The starting design is a nanobody that lies across helices and strands of its target, a DUF3310 domain-containing protein from Geobacteraceae. All structures and binding outcomes here are computed, not measured.

Target: MAKKPSKKQAPEPFMEPESDEHFAYIAGYTSGGAPYGITWEEQEEIERRAVVKNSVTPPEQKEPVSLNDIVQEMQIISDTMTVYFQRSTGKFIMVTDEYKYAAESDAPLDDRPEWEQEIIRETAEFLAKEDNGDNVPLPTRYDIHEYAIMERFCFTVENHKIANDLFRSIAGKGAFRRFKETLHRHGIEKSWYAYKDEAYKEIAREWCEDHGITWQD

Starting nanobody: QVQLVESGGGLVQAGGSLRLSCAASGRISSSYALAWFRQAPGKEREFVAAVSWDGKTFYADSVKGRFTISRDNAKNTVFLQMNSLKPEDTAVYYCAAVALSLLPNPPDDGAYWGQGTQVTVSS

Modelled complex:
Amino acid sequence: MAKKPSKKQAPEPFMEPESDEHFAYIAGYTSGGAPYGITWEEQEEIERRAVVKNSVTPPEQKEPVSLNDIVQEMQIISDTMTVYFQRSTGKFIMVTDEYKYAAESDAPLDDRPEWEQEIIRETAEFLAKEDNGDNVPLPTRYDIHEYAIMERFCFTVENHKIANDLFRSIAGKGAFRRFKETLHRHGIEKSWYAYKDEAYKEIAREWCEDHGITWQD
Amino acid sequence: QVQLVESGGGLVQAGGSLRLSCAASGRISSSYALAWFRQAPGKEREFVAAVSWDGKTFYADSVKGRFTISRDNAKNTVFLQMNSLKPEDTAVYYCAAVALSLLPNPPDDGAYWGQGTQVTVSS
């Protein structure tokens, strides 16, 4: 039985992908009606390369990473950046999309201040270096899904009137601001921040386990 | 909770010197540089200087050669030595913990900010 792509290199919609005896994944059809996509031979090669790559031993972790440090980084991550944990140094490295794009572009940098040119040059060096699993990306905003954490918190609130106010506050545009205002009005801000902190720690712990990262409280 | 507390501001004559200090409470991630920003009345906050966790220093063009940033990792403290001060250096100076990649204009929630210390340079 052919496996669906299990890696998250390209997000697939929740639609069922088409296949046939020649194609593991049909991406579409030509104007003449011929299918194109990934053949079973190509799929096997992709899977074989993944096995070879996974046999490389990543650099050893210098010391256990603090869960609080991971959570601190997760709180500042946006859709326009990636933060990496570097196993070999125990350090976090942030790469914004702006500087990643500048580093990947051939555009001249000489209109930028010298300090900015240096950041872009360092970004280019980081992106070009083969790291053999040294740099592990932290959970993204998609992985964290803060709205879902807010919704789950609402279910924990025993006072039905307060819970209903909270559920209404998270509906639609401006949910974060209304939610915080509602928490303040009912005096339960501390409960929320404690719940959020533990939810972020759970995500961080799973991330560590998934990547073989040793962590400490 | 990272908290940053600035000190060392004051009144000084043009050509003089001041040394600003900023003490950080709490653990600061290696993805953060320690930085100084300044804001004069009626103007936007502007980047002044930053020092990364590994000691690399970065300066705005307007202060390069006159200001020196340094950090003491053991005390979690950053310093700004300001020499050859000019009246246009008059501003509230803010300490920040911020990723270099977010410079020069980090969002307010993309950094930890101090409360600021006033520097006034009289002509």

Numbering runs sequentially along each chain, without an antibody scheme. CDR1 meets the target helix spanning Asp69 to Ile76 and the strand at Lys91 and Phe92. CDR3 crosses target Met94, Thr96 and Tyr99, while CDR2 faces the target helix bearing Trp115, Glu118 and Glu122. This design is the current lead at the outset.

Step 1 is Y59W/A99I/L100I. In CDR2, Tyr59 grazes target Trp115; in CDR3, Ala99 and Leu100 rest against target Met94 and Ile119, respectively. The modelled interface deteriorates sharply. No reliable pose emerges, perhaps because the larger or differently branched side chains fit poorly.

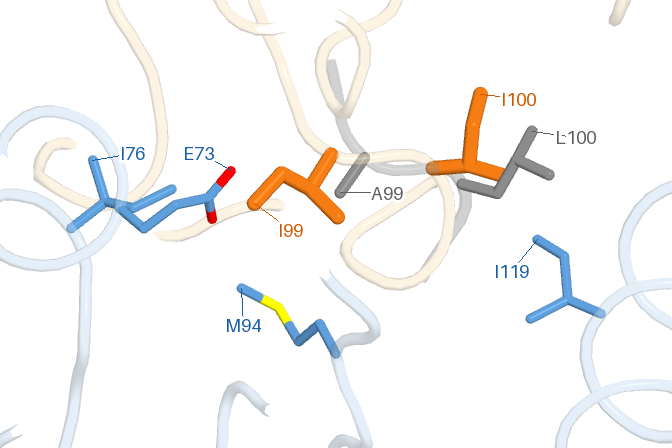
A99I/L100I near target Met94 and Ile119, with old side chains gray, new ones orange and target residues blue. Dashes in these pictures mark polar contacts in a single prediction; the text counts only contacts that most of the models share.

Step 2, R27K/L102G, changes the CDR1 arginine that forms a salt bridge with target Asp69 and the CDR3 leucine touching target Met94. The predicted effect is negative, and the binder's placement becomes uncertain. Lysine keeps the charge, so arginine's geometry or leucine's bulk may be what is missing.

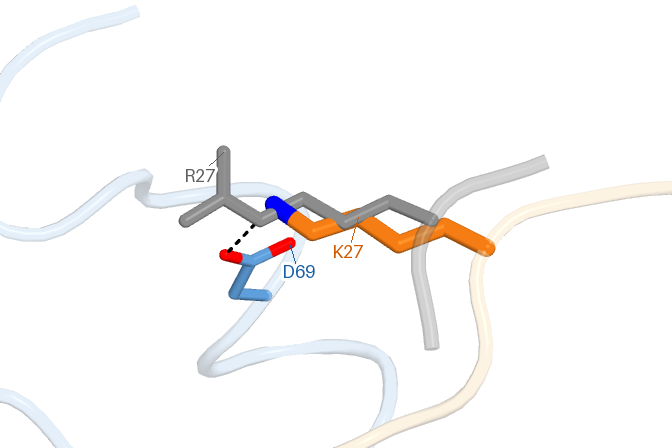
R27K beside target Asp69.

In step 3, S31W/P104M replaces Ser31, which hydrogen-bonds to target Glu73 and the Phe92 backbone, and Pro104, which lies against target Trp115. The result is a large predicted loss, with no dependable pose. Tryptophan may crowd a close polar contact, or losing proline may loosen CDR3.

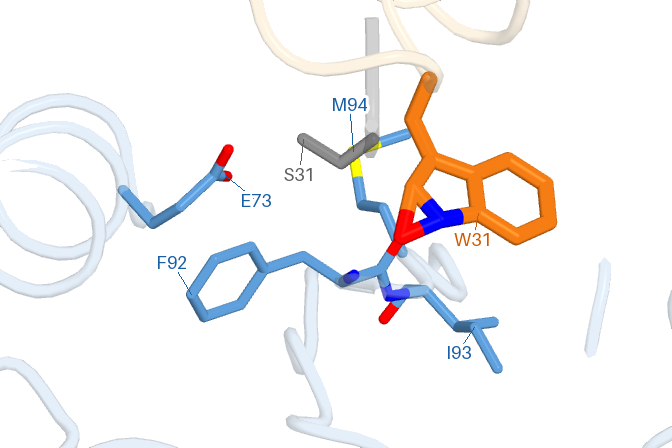
S31W with target Glu73 and Phe92.

Step 4 makes W53M/K56H in CDR2, where Trp53 leans on target Lys91 and Lys56 pairs with target Glu122. The calculation disfavors it and leaves the pose unresolved. Histidine, being mostly neutral, probably replaces lysine poorly in a salt bridge, though either edit could be responsible.

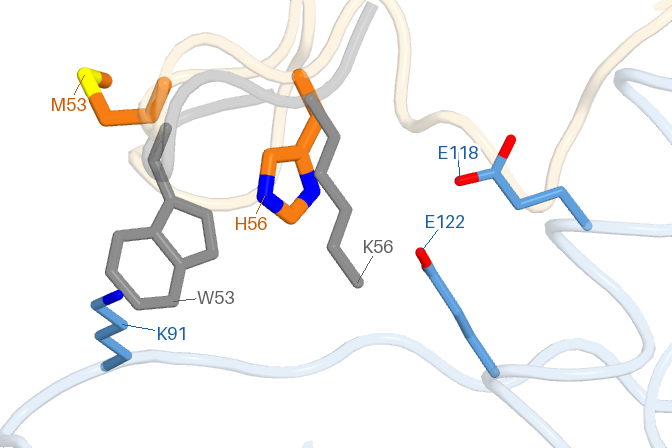
W53M/K56H with target Lys91, Glu118 and Glu122.

Step 5 is R27T/L100M/L103F. Arg27 pairs with target Asp69, Leu100 touches target Ile119, and Leu103 meets target Trp115 while its backbone bonds to target Tyr99. The combination is predicted to impair binding severely. Without a credible pose, lost charge and altered CDR3 packing both remain possible causes.

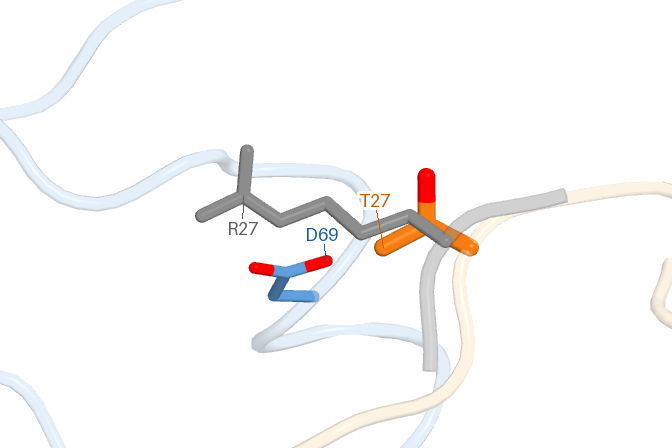
R27T beside target Asp69.

Step 6, R27G/L100A/S101A, shortens the side chains facing target Asp69 and Ile119 and removes the CDR3 hydroxyl bonded to the backbone of target Met94. A predicted loss follows. The binder cannot be placed reliably, plausibly because several anchors go at once.

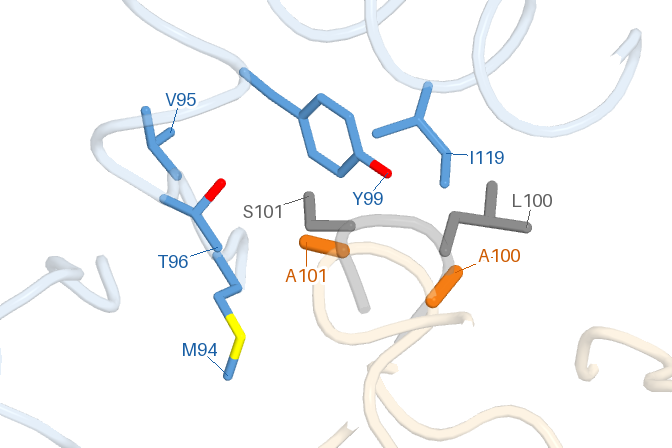
L100A/S101A near target Met94, Thr96 and Ile119.

In step 7, S29D/Y112H alters CDR1's Ser29, hydrogen-bonded to target Gln72 and Glu73, and CDR3's Tyr112, which rests on that same glutamine. The predicted effect is strongly negative. No trustworthy pose is available, but repulsion between the new aspartate and target Glu73 is a reasonable suspect.

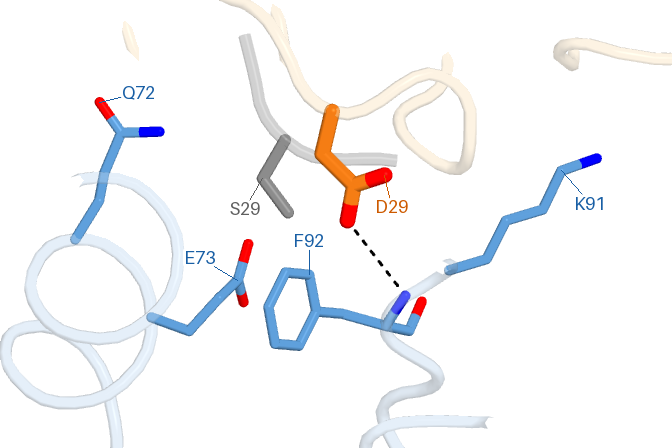
S29D with target Gln72 and Glu73.

Step 8 is S30G/L103Y/D109S. Ser30 touches target Lys91 and bonds to the Phe92 backbone, Leu103 meets target Tyr99 and Trp115, and CDR3's Asp109 only brushes target Ile76. The set is heavily disfavored by the calculation, and the pose is indeterminate. The missing serine hydroxyl or added bulk at binder position 103 could contribute.

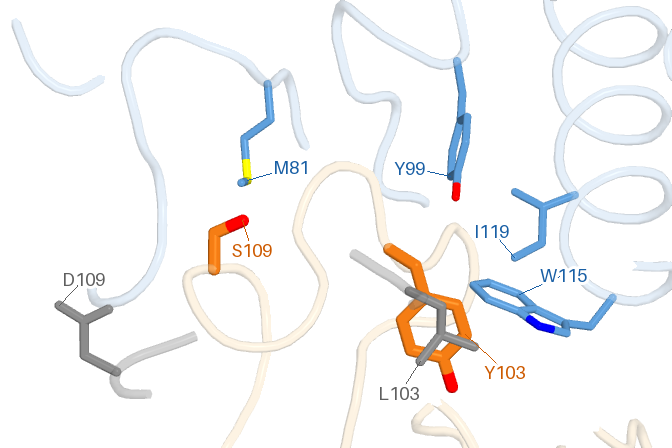
L103Y/D109S near target Met81, Tyr99 and Trp115.

Step 9, still on the starting design, is F58Y, adding a hydroxyl to the CDR2 ring lying against target Trp115 and Glu118. The modelled interface deteriorates. Tyrosine keeps both contacts, but binder Ser30 loses target Lys91 and Phe92, and binder Lys56 stops packing against target Glu122. Accommodating the hydroxyl may shift the nanobody.

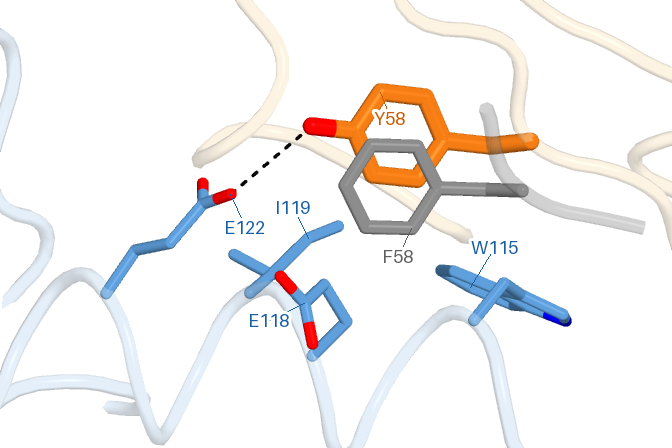
F58Y with target Trp115, Glu118 and Glu122.

Step 10, S101Q, lengthens the CDR3 residue that sits against target Met94, Thr96 and Tyr99. It brings a large predicted gain and becomes the current lead. Gln101 nestles against target Met94, Val95 and Tyr99, hydrogen-bonds to target Thr96, including its backbone, and reaches target Thr123 with another bond. The longer amide apparently spans a gap that serine cannot, outweighing the lost bond to target Met94 and binder Tyr112's lost contact with target Gln72.

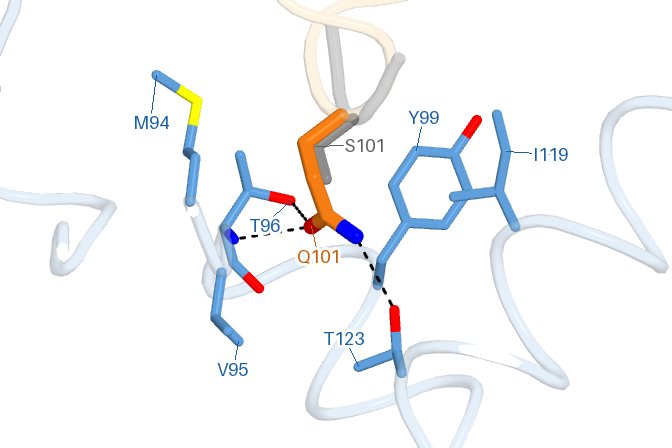
S101Q among target Met94, Val95, Thr96, Tyr99 and Thr123.

In step 11, Y32F/G110Q changes the CDR1 tyrosine lying on target Gln72 and Ile76 and a CDR3 glycine with no lasting contact. The predicted effect is neutral, so neither edit is kept. Phe32 preserves the packing, Gln110 bonds to the backbone of target Ile76, and binder Val2 and Ser29 gain contacts. Losses at binder Phe47, Phe58 and Gln101 may cancel these additions.

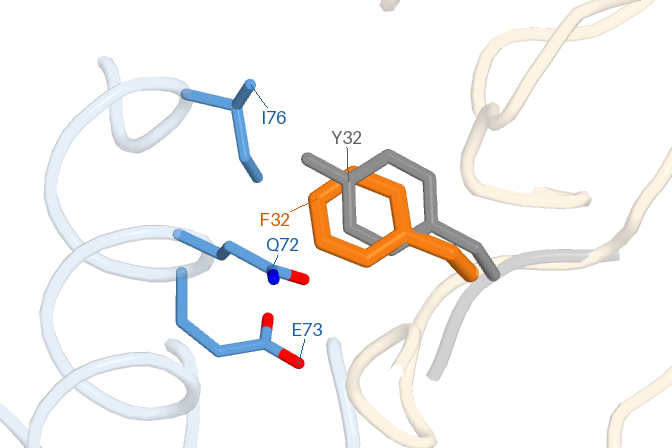
Y32F with target Gln72, Glu73 and Ile76.

Step 12 applies G110Q alone to that unengaged glycine. It is predicted to impair binding. Gln110 again bonds to target Ile76 and also packs against it, but binder Gln101 trades its bonds to target Thr96 and Thr123 for one to the Met94 backbone. That exchange seems costly, and the comparison suggests Y32F was compensating in step 11.

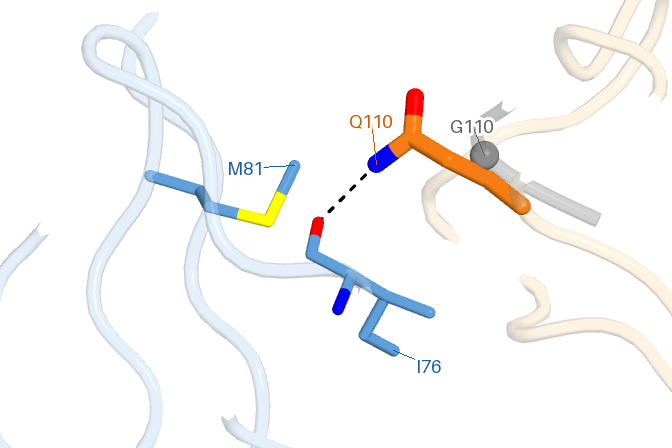
G110Q near target Ile76 and Met81.

Step 13, F58Y/A99S, adds hydroxyls to the ring on target Trp115 and Glu118 and to the alanine on target Met94. The modelled interface improves, and both edits join S101Q in the current lead. Tyr58 additionally touches target Ile119 and hydrogen-bonds to target Glu122, while Ser99 keeps alanine's contact. Target Gln72 gains a bond from binder Tyr112 but loses binder Tyr32. Since F58Y alone was disfavored in step 9, any benefit from it probably depends on Gln101, Ser99 or both.

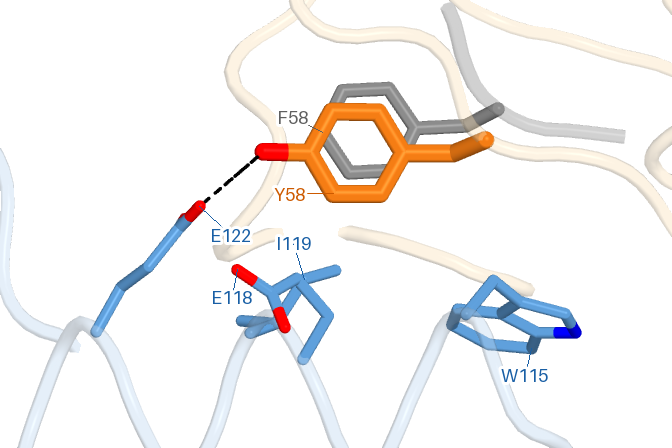
F58Y with target Trp115, Glu118, Ile119 and Glu122.

Step 14 is W53Q/Y58K/L103M, replacing the tryptophan on target Lys91, the tyrosine bonded to target Glu122 and the leucine on target Trp115. The calculation disfavors it. Met103 retains leucine's contacts, but Gln53 finds no steady partner. Lys58 forms a salt bridge with target Glu122 while leaving Trp115, and binder Lys56 loses a bridge to target Glu118. Lost aromatic packing is a plausible cause.

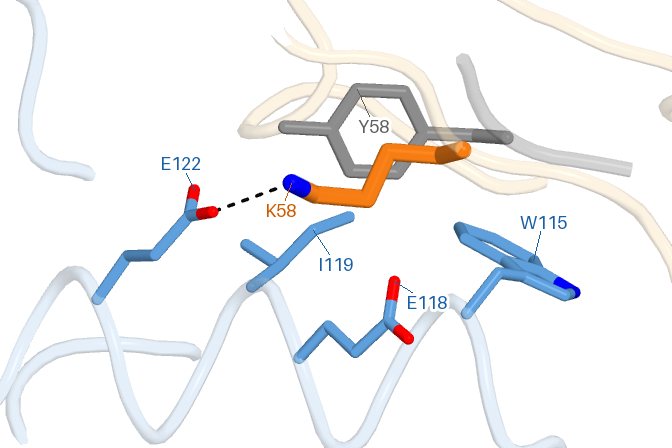
Y58K facing target Trp115, Glu118 and Glu122.

Step 15, Y58R, changes only the tyrosine that covers target Trp115, Glu118 and Ile119 and bonds to Glu122. The outcome is a predicted loss. Arginine forms salt bridges with both glutamates but gives up the packing, suggesting that a ring matters more here than complementary charge.

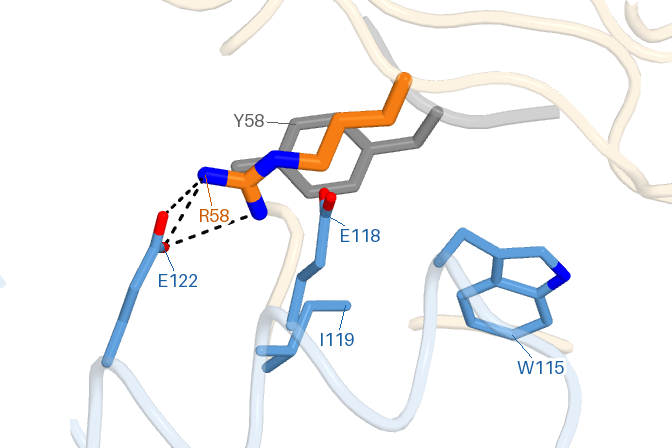
Y58R facing target Trp115, Glu118 and Glu122.

In step 16, Y58D/Y59P replaces that same tyrosine and its neighbor, which skims target Trp115. The modelled interface deteriorates greatly, leaving no convincing pose. Aspartate would put negative charge beside the target's glutamates, and proline may distort the CDR2 backbone.

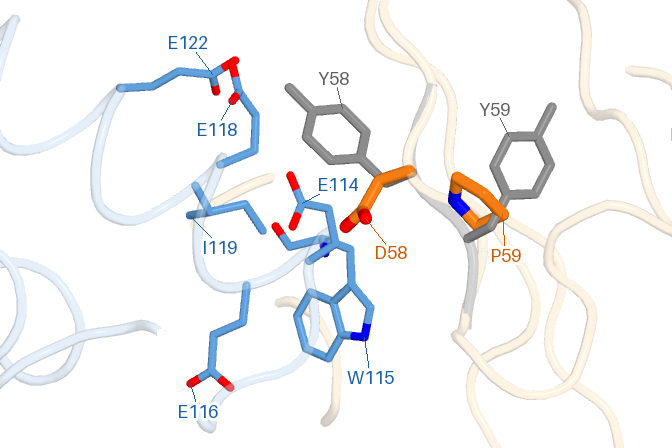
Y58D/Y59P laid onto the earlier design's pose, near target Trp115, Glu118 and Glu122.

Step 17 is Y32F/W53D/P107S. Tyr32 now touches only target Ile76, Trp53 leans on target Lys91, and CDR3's Pro107 has no stable partner. The predicted effect is positive, and all three edits are kept. Phe32 lies against target Gln72, Glu73 and Ile76, Asp53 forms a salt bridge with target Lys91, and Ser107 stays unengaged. Binder Val2 and Ser29 gain packing on target Gln72, though binder Tyr112 loses a bond to it. Closer CDR1 seating and the new charge pair are likely contributors, but this step cannot separate the edits.

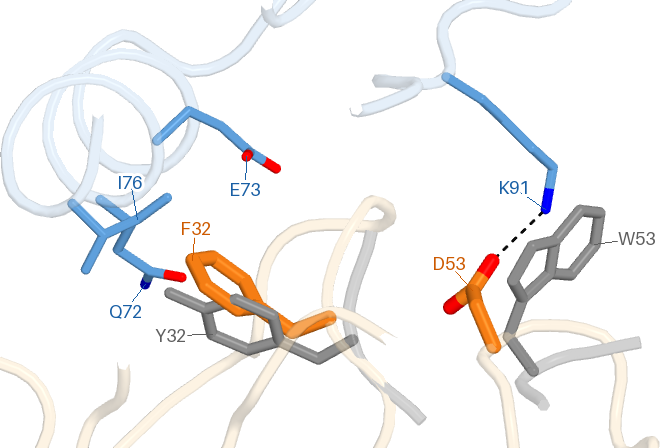
Y32F/W53D with target Gln72, Glu73, Ile76 and Lys91.

The best design overall carries Y32F/W53D/F58Y/A99S/S101Q/P107S. It shows a large predicted gain over the start, and its interface is modelled with confidence.

Final nanobody: QVQLVESGGGLVQAGGSLRLSCAASGRISSSFALAWFRQAPGKEREFVAAVSDDGKTYYADSVKGRFTISRDNAKNTVFLQMNSLKPEDTAVYYCAAVSLQLLPNPSDDGAYWGQGTQVTVSS

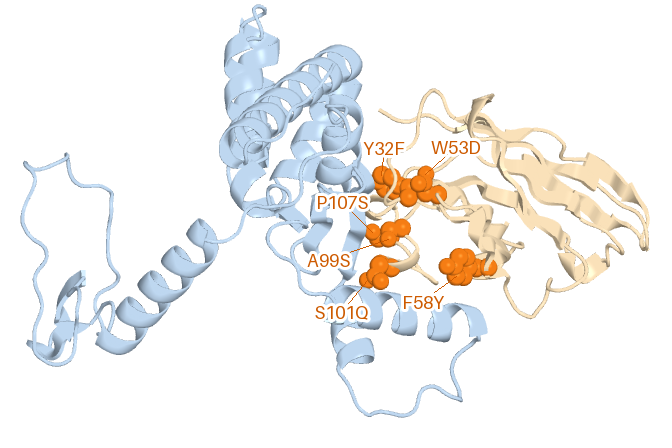
The whole final complex, target pale blue and binder pale orange, with side chains that differ from the start as orange spheres.

The predictions most clearly favor glutamine at binder position 101, reaching target Thr96 and Thr123. Around it, binder Leu100, Leu102, Leu103 and Pro104 supply hydrophobic cover for target Met94, Trp115 and Ile119. Binder position 58 is best served by an aromatic ring, with tyrosine favored in the company of Ser99 and Gln101. Phenylalanine at binder position 32 and aspartate at 53, opposite target Lys91, are supported as part of a combination. The favored designs also retain binder Arg27 opposite target Asp69, binder Lys56 opposite target Glu118 and Glu122, and the small hydrogen-bonding serines at 29 to 31, although these positions were only edited alongside others.

The calculations argue against a charged side chain at binder position 58, even one that forms salt bridges, and against added contacts that cost Gln101 its hydrogen bonds. More tentatively, they discourage bulk or negative charge among the CDR1 serines and any trimming or reshaping of the CDR3 leucines.